Interviewer: Which surface does the binder cover? The target is an NAD(P)H-binding protein from Entomoplasmataceae, and the starting design is a 67-residue minibinder.

Target: MKILILGAAGQVSKILIDRLLKNTQHDLVLYAREADERLDYANNPRVKIISGDFTETEKLIKIMETGIDYIYLNDSNETKSMSSIISAMEKTNTKKIIVASVLDIHDEVKGQFAVWNNAHVTDKFALKHKATAKLVEESELEYTIIRLPWLYNQADNFEYILTNKGEDFIGTQITREAVAKFIEDVIENKDNKFSRTSIGISEPNTEFDKPSFY

Starting design: LFDIEDLEDPDLREQAKLHEKHMLKEFKKRKQKEREGSEEFDEDFELTEEEMKEMLKMAYEHSLFDP

The two are predicted to dock like this:
């Protein structure tokens, strides 16, 4: 397959890129602002690097016209960007996207962690992610929304548990390594199990009142 | 190191500033307890240059969004 990674310079994105190059034969298109300066993959024949932002709809269309099988979007905090990406996908009949979003976009975080999280997330950040999720859900795309809790790094921790839309969110945190592993698992899944879903993800046994690293 | 003012989106800058403010407060509490044994938070407690760099690194690596 050919995978387009939007926001390829992000921390989750870089781990995902390394996993896909190691574990699969897929070709990658890496897209980010100032991508040539922020990414060090120029010597890999499976990788193309393109600089741009998400509002450059015509550039996104040209990339997708080369035959993109799957998109990973590392950042869903701006509605203009989301509309641009969806428009390019619709014009090119590019259907599959994994969208990195955040916990609580469905008001699913409960208990003392909800109190803590509400104090640590601005209203604008929360409302923007609810708005972008709505744009994705209202589309005809074969989307997978990933609702991320608080992120940290830990080598060799790939554990995750999942919750569906309509269930309470479980846990407070997850490693970027585990998130990248799950994104790879979605890309490699061949039965459309995650098509048109919103998935909460967290590390097992992290049902704390706040992330353990606070 | 990551600079919040390099974020183009003002709403992301606001979120990043809120996160850094909370991380700084928690980091100061931990260092005050280590150096002075105090459980009482002192807003004027000063971090060393090395401790400030450590705090900023932790704020970048431990976050809700992935810039």
């Amino acid at each position: 397959m050919k995978i387009l990674i939007l926001g390829a310079a992000g921390q989750v994105s870089k781990i995902l890129i390394d996993r896909l190059l190691k574990n699969t034969q897929h070709d990658l298109v890496l897209y980010a602002r100032e991508a040539d300066e922020r990414l060090d993959y120029a010597n890999n024949p499976r990788v193309k690097i393109i600089s741009g932002d998400f509002t450059e709809t015509e550039k996104l269309i040209k990339i997708m016209e080369t035959g993109i099988d799957y998109i990973y979007l590392n950042d869903s905090n701006e509605t203009k960007s989301m509309s641009s990406i969806i428009s390019a996908m619709e014009k090119t009949n590019t259907k599959k996207i994994i969208v990195a979003s955040v916990l609580d976009i469905h008001d699913e975080v409960k208990g003392q962690f909800a109190v803590w999280n509400n104090a640590h997330v601005t209203d604008k950040f929360a409302l923007k992610h609810k708005a972008t999720a709505k744009l994705v859900e209202e589309s005809e795309l074969e989307y997978t929304i990933i609702r991320l809790p608080w992120l940290y790094n830990q080598a060799d921790n790939f554990e995750y548990i999942l919750t569906n839309k309509g269930e309470d969110f479980i846990g407070t945190q997850i490693t970027r390594e585990a998130v990248a592993k799950f994104i790879e698992d979605v890309i490699e899944n061949k039965d459309n199990k995650f098509s048109r879903t919103s998935i909460g993800i967290s590390e097992p046994n992290t049902e704390f009142d706040k992330p353990s690293f606070y | 190191l990551f600079d919040i003012e390099d974020l183009e989106d003002p709403d992301l800058r606001e979120q990043a500033k809120l996160h850094e403010k909370h991380m700084l407060k928690e980091f100061k509490k931990r260092k005050q307890k280590e150096r002075e044994g105090s459980e009482e938070f002192d807003e004027d407690f000063e971090l060393t240059e090395e401790e400030m760099k450590e705090m900023l690194k932790m704020a970048y690596e431990h976050s809700l969004f992935d810039p």

Designer: The binder's first helix lies along the target's His120 to Lys128 stretch and reaches Tyr214. Its C-terminal loop meets a hydrophobic patch around Phe125 and Trp150, then a polar site formed by Gln11, Asn74 and Arg176. All structures and outcomes here are computed predictions, not measurements. Each trial is compared with the template, the best design so far.

Interviewer: What does Asp66Ala do in the binder's C-terminal loop?

Designer: It is predicted to be strongly deleterious. Asp66 hydrogen-bonds to the target's Asn74 and the backbone of Gln11 and Val12, and forms a salt bridge with Arg176. Alanine has no carboxylate for this, but the variant cannot be placed reliably, so its contacts are unknown.

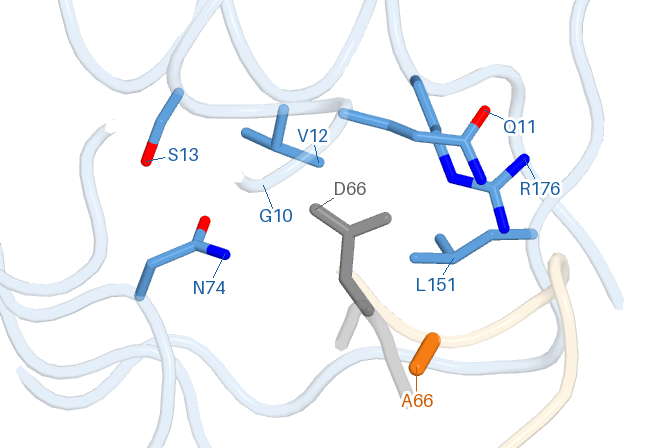
Asp66Ala near target Gln11, Val12, Asn74 and Arg176, with the old side chain gray, the new one orange and target residues blue. Only one of the repeated predictions is pictured each time, with dashes for its possible hydrogen bonds; the text counts only contacts that most of the models share.

Interviewer: And Asp66Asn, with Leu18Lys in the first helix?

Designer: Predicted affinity falls. Asn66 retains only a backbone hydrogen bond to the target's Arg176. Lys18 gives up leucine's contact with Val121 and bonds to the Ala119 backbone. Either substitution could be responsible.

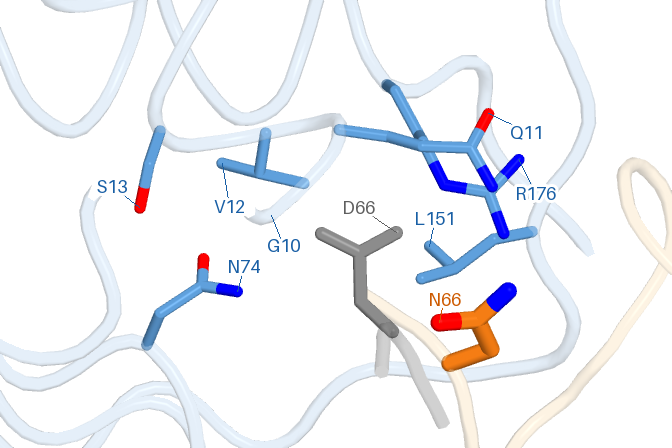
Asp66Asn beside target Gln11, Asn74 and Arg176.

Interviewer: What about Leu18Val?

Designer: It is predicted to be neutral. Leucine touches the target's His120, Val121 and Thr122, while the shorter valine reaches only Thr122, and binder His19 gains contact with Trp150. A smaller nonpolar group seems adequate here.

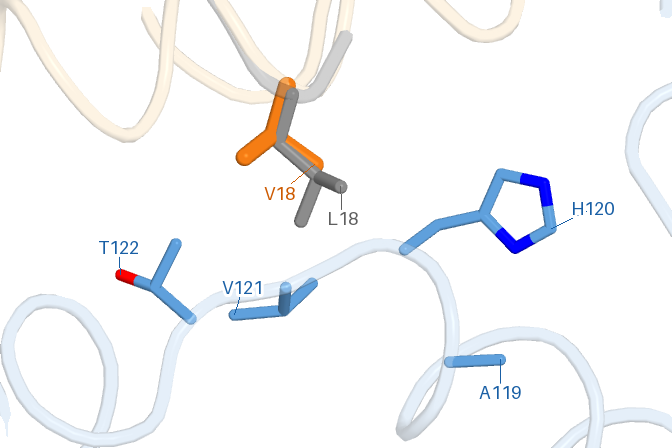
Leu18Val beside target His120, Val121 and Thr122.

Interviewer: How does Glu8Asp fare, in the N-terminal loop?

Designer: It is predicted to be beneficial and becomes the template. Both acids form a salt bridge with the target's Arg33, and binder Asp9 now rests against Glu78. The shorter side chain may hold the bridge with less flexibility, though the contacts hardly explain the gain.

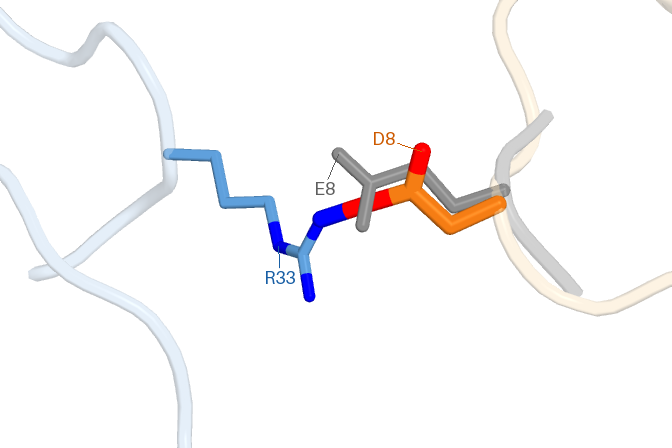
Glu8Asp beside target Arg33.

Interviewer: What happens with Leu18Lys alone?

Designer: Predicted affinity falls sharply. Lysine again bonds to the target's Ala119 backbone and keeps His120 contact while losing Val121. Valine also loses Val121 without harm, so the likelier problem is a positive charge at a site suited to nonpolar contact.

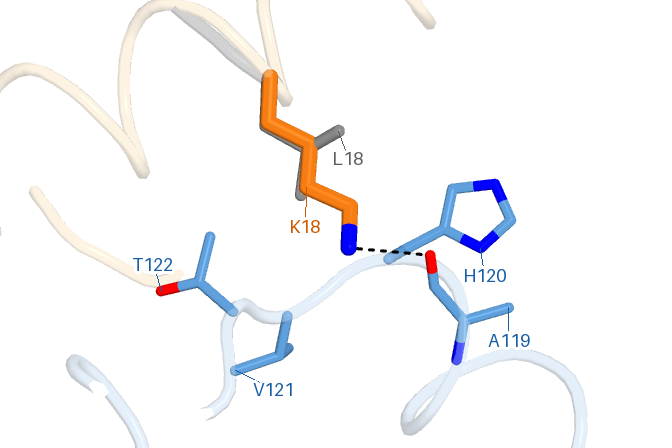
Leu18Lys near target Ala119, His120 and Val121.

Interviewer: And Asp66Met?

Designer: Predicted affinity is essentially unchanged, and Asp66 stays. The salt bridge disappears, but the backbone of Met66 bonds to the target's Gln11 and Arg176, and binder Pro67 picks up bonds to Gln11 and Asn74. That rearrangement may compensate, so the carboxylate is not indispensable.

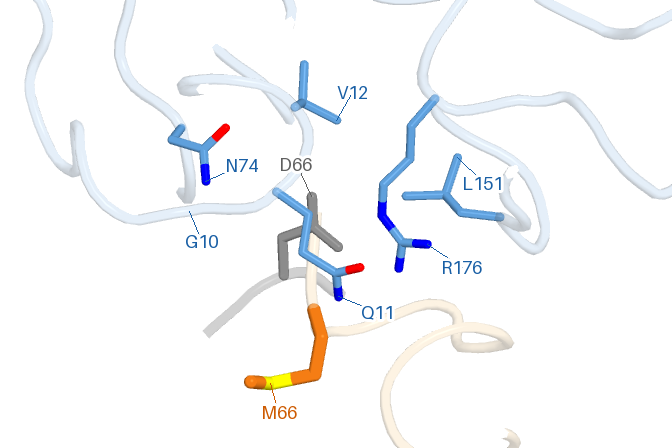
Asp66Met near target Gln11, Asn74 and Arg176.

Interviewer: What of His22Asp in the first helix, with His62Asn in the C-terminal loop?

Designer: The pair gives a much poorer predicted binder. In the template, His22 rests against the target's His120, and His62 against Tyr152 and Phe213. Removing both rings may cost that packing, but with no trustworthy model of the complex, neither can be singled out.

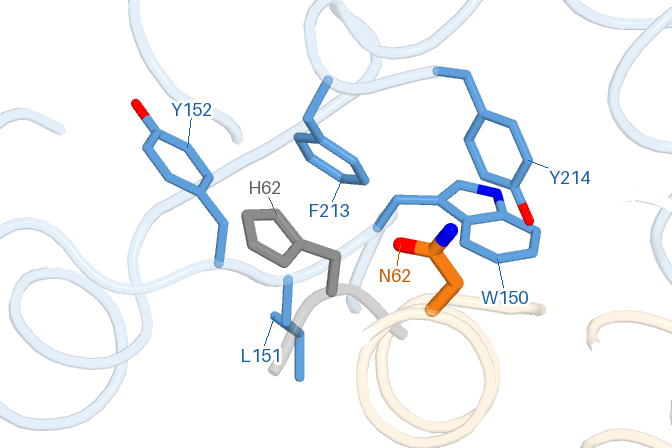
His62Asn near target Tyr152 and Phe213, with the variant laid onto the earlier design's pose.

Interviewer: How about His22Asn with Met23Phe, both in the first helix?

Designer: Predicted affinity rises, and both enter the template. Asn22 keeps the target's His120 and adds Tyr214, while Phe23 takes over methionine's contact with Tyr214, plausibly helped by aromatic packing. Binder His19 gains Trp150 contact and a backbone hydrogen bond to Tyr214, and Glu26 forms a salt bridge with Lys210. The helix seems better seated, though the credit belongs to the pair.

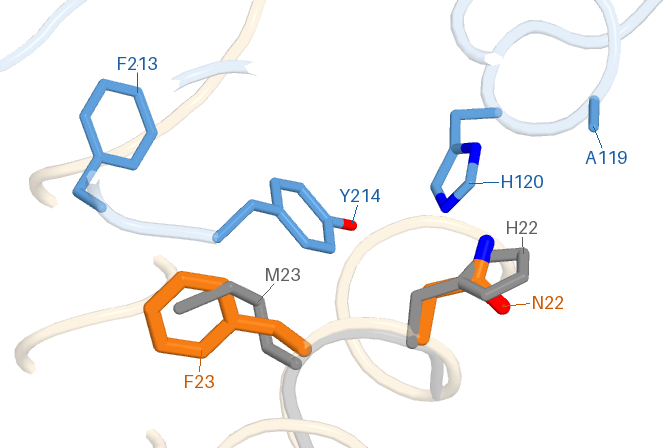
His22Asn and Met23Phe near target His120 and Tyr214.

Interviewer: What do Leu64Phe and Phe65Pro do in the C-terminal loop?

Designer: Together they are predicted to be deleterious. Phe64 keeps leucine's contacts with the target's Val102, Leu103, Phe125, Pro149 and Trp150, and adds Val121. Pro65 still touches Phe125, but binder Asp66 loses its backbone bond to Asn74. Either added bulk or proline's rigidity might distort the loop.

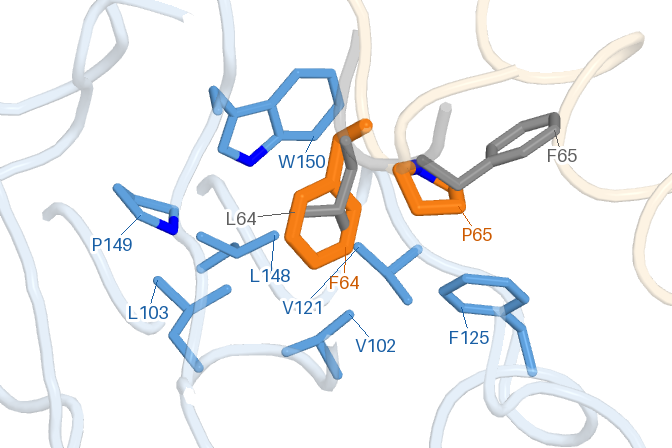
Leu64Phe and Phe65Pro near target Val102, Phe125 and Trp150.

Interviewer: And Phe65Pro with Asp66Phe?

Designer: Predicted affinity drops steeply. Pro65 remains against the target's Phe125, but Phe66 trades aspartate's polar network for a backbone bond to Arg176. Binder Pro67 bonds to Gln11 and Val12, while His19 loses Trp150. A rigid ring may suit this polar site less than flexible methionine does, although proline could share the blame.

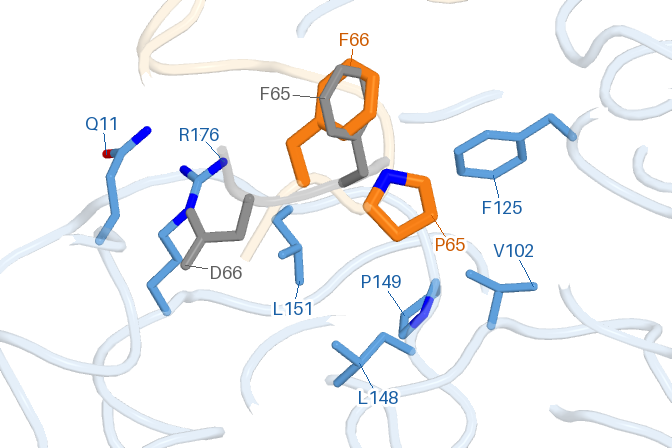
Asp66Phe and Phe65Pro near target Gln11, Phe125 and Arg176.

Interviewer: What does Leu64Ile change?

Designer: It is predicted to be neutral, so leucine stays. Isoleucine loses the target's Val102 and Leu103, gains Val121, and keeps Phe125, Pro149 and Trp150. This hydrophobic patch apparently accepts either aliphatic shape.

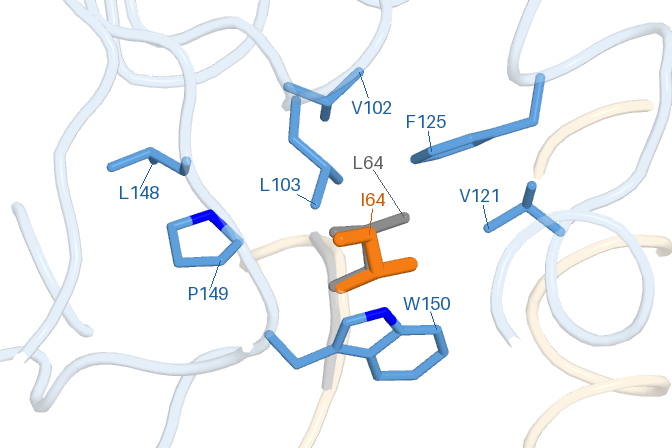
Leu64Ile among target Val121, Phe125, Pro149 and Trp150.

Interviewer: What about Tyr60Phe in the second helix, with Phe65Val?

Designer: That makes a poorer predicted binder. Phe60 preserves tyrosine's packing and backbone bond with the target's Gln11, Val65 still meets Phe125, and binder Asp66 adds contact with Leu151. The contacts don't explain the decline, though losing the ring at position 65 is one candidate.

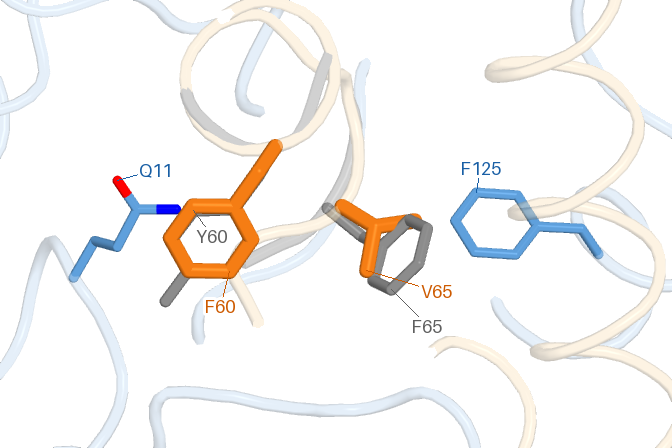
Tyr60Phe and Phe65Val with target Gln11 and Phe125.

Interviewer: And Leu64Ile with Phe65Tyr?

Designer: Predicted affinity holds about level, and the template stands. Ile64 again loses the target's Val102 and Leu103, while Tyr65 meets Phe125 as phenylalanine does. Elsewhere, binder Asp8 adds packing against Arg33 and His19 loses Trp150. This fits a preference for an aromatic at 65, though that position never changes alone.

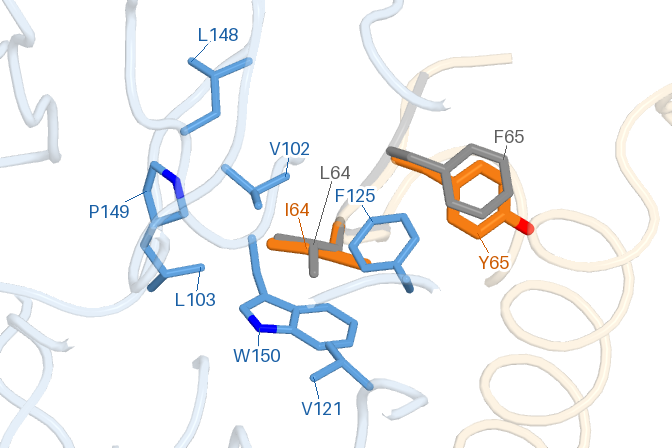
Leu64Ile and Phe65Tyr near target Phe125, Pro149 and Trp150.

Interviewer: How do Glu14Leu and Arg30Gly fare, in the first helix?

Designer: They are predicted to be highly deleterious. In the template, Glu14 lies against the target's Thr122 and Arg30 bonds to the Tyr214 backbone. Glycine cannot make that side-chain bond and may loosen the helix, but the variant's placement is too uncertain to establish a cause.

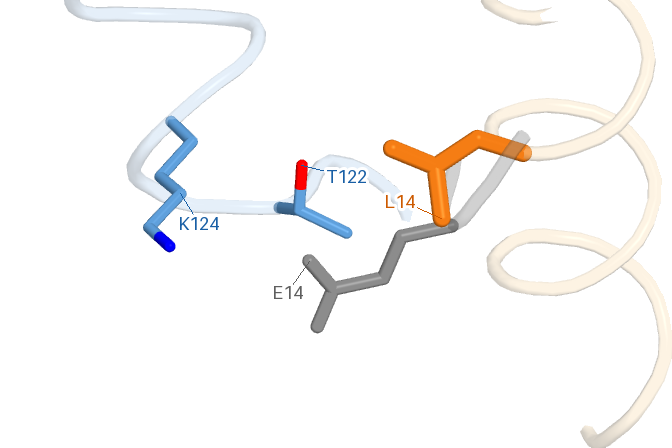
Glu14Leu near target Thr122 and Lys124, with the variant laid onto the earlier design's pose.

Interviewer: And His19Asn with Arg30Leu, in the same helix?

Designer: Predicted affinity declines. Asn19 still hydrogen-bonds to the target's Tyr214 but loses histidine's backbone bond to it and its packing against Trp150 and Tyr214. Leu30 makes no lasting target contact. Binder Asp9 gains a bond to Asn77, but Asn22 loses Tyr214 and Glu26 loses Lys210. The pair appears to loosen the hold on the target's C-terminus.

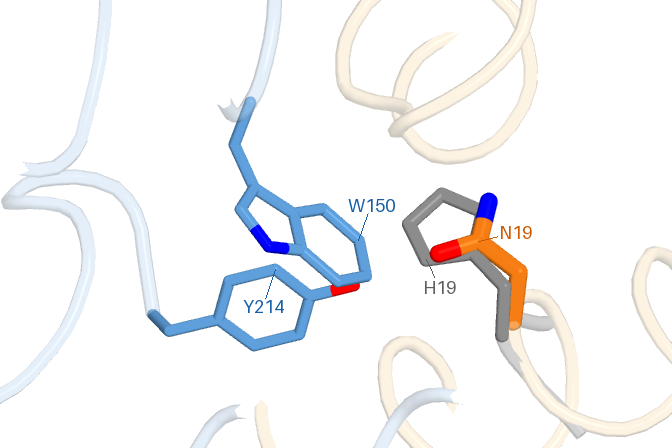
His19Asn beside target Trp150 and Tyr214.

Interviewer: Which design is best overall?

Designer: The one carrying Glu8Asp, His22Asn and Met23Phe. It is a much better predicted binder than the start, with a confidently modelled interface.

Final design: LFDIEDLDDPDLREQAKLHEKNFLKEFKKRKQKEREGSEEFDEDFELTEEEMKEMLKMAYEHSLFDP

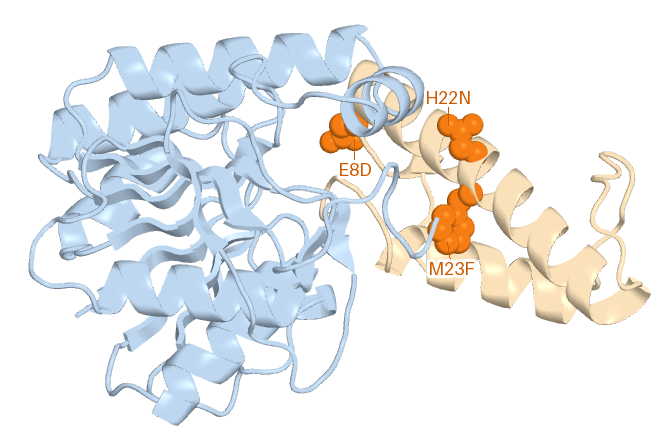
The final complex, with the target pale blue, the binder pale orange and side chains that differ from the start as orange spheres.

Interviewer: What does this target want from a binder?

Designer: The predictions favor aspartate at binder position 8 facing the target's Arg33, and a nonpolar residue at 18 near His120 to Thr122. Around the target's Tyr214, they favor His19, Asn22, Phe23 and Arg30 as a group, with Glu26 reaching Lys210. In the binder's C-terminal loop, they favor leucine or isoleucine at 64, probably an aromatic at 65 against the target's Phe125, and aspartate at 66 for the polar site, with methionine tolerated.

They argue against lysine at 18 and alanine at 66. Asparagine or phenylalanine at 66, proline or valine at 65, and replacing His19, Arg30 or His62 also look risky, though that evidence comes only from paired substitutions.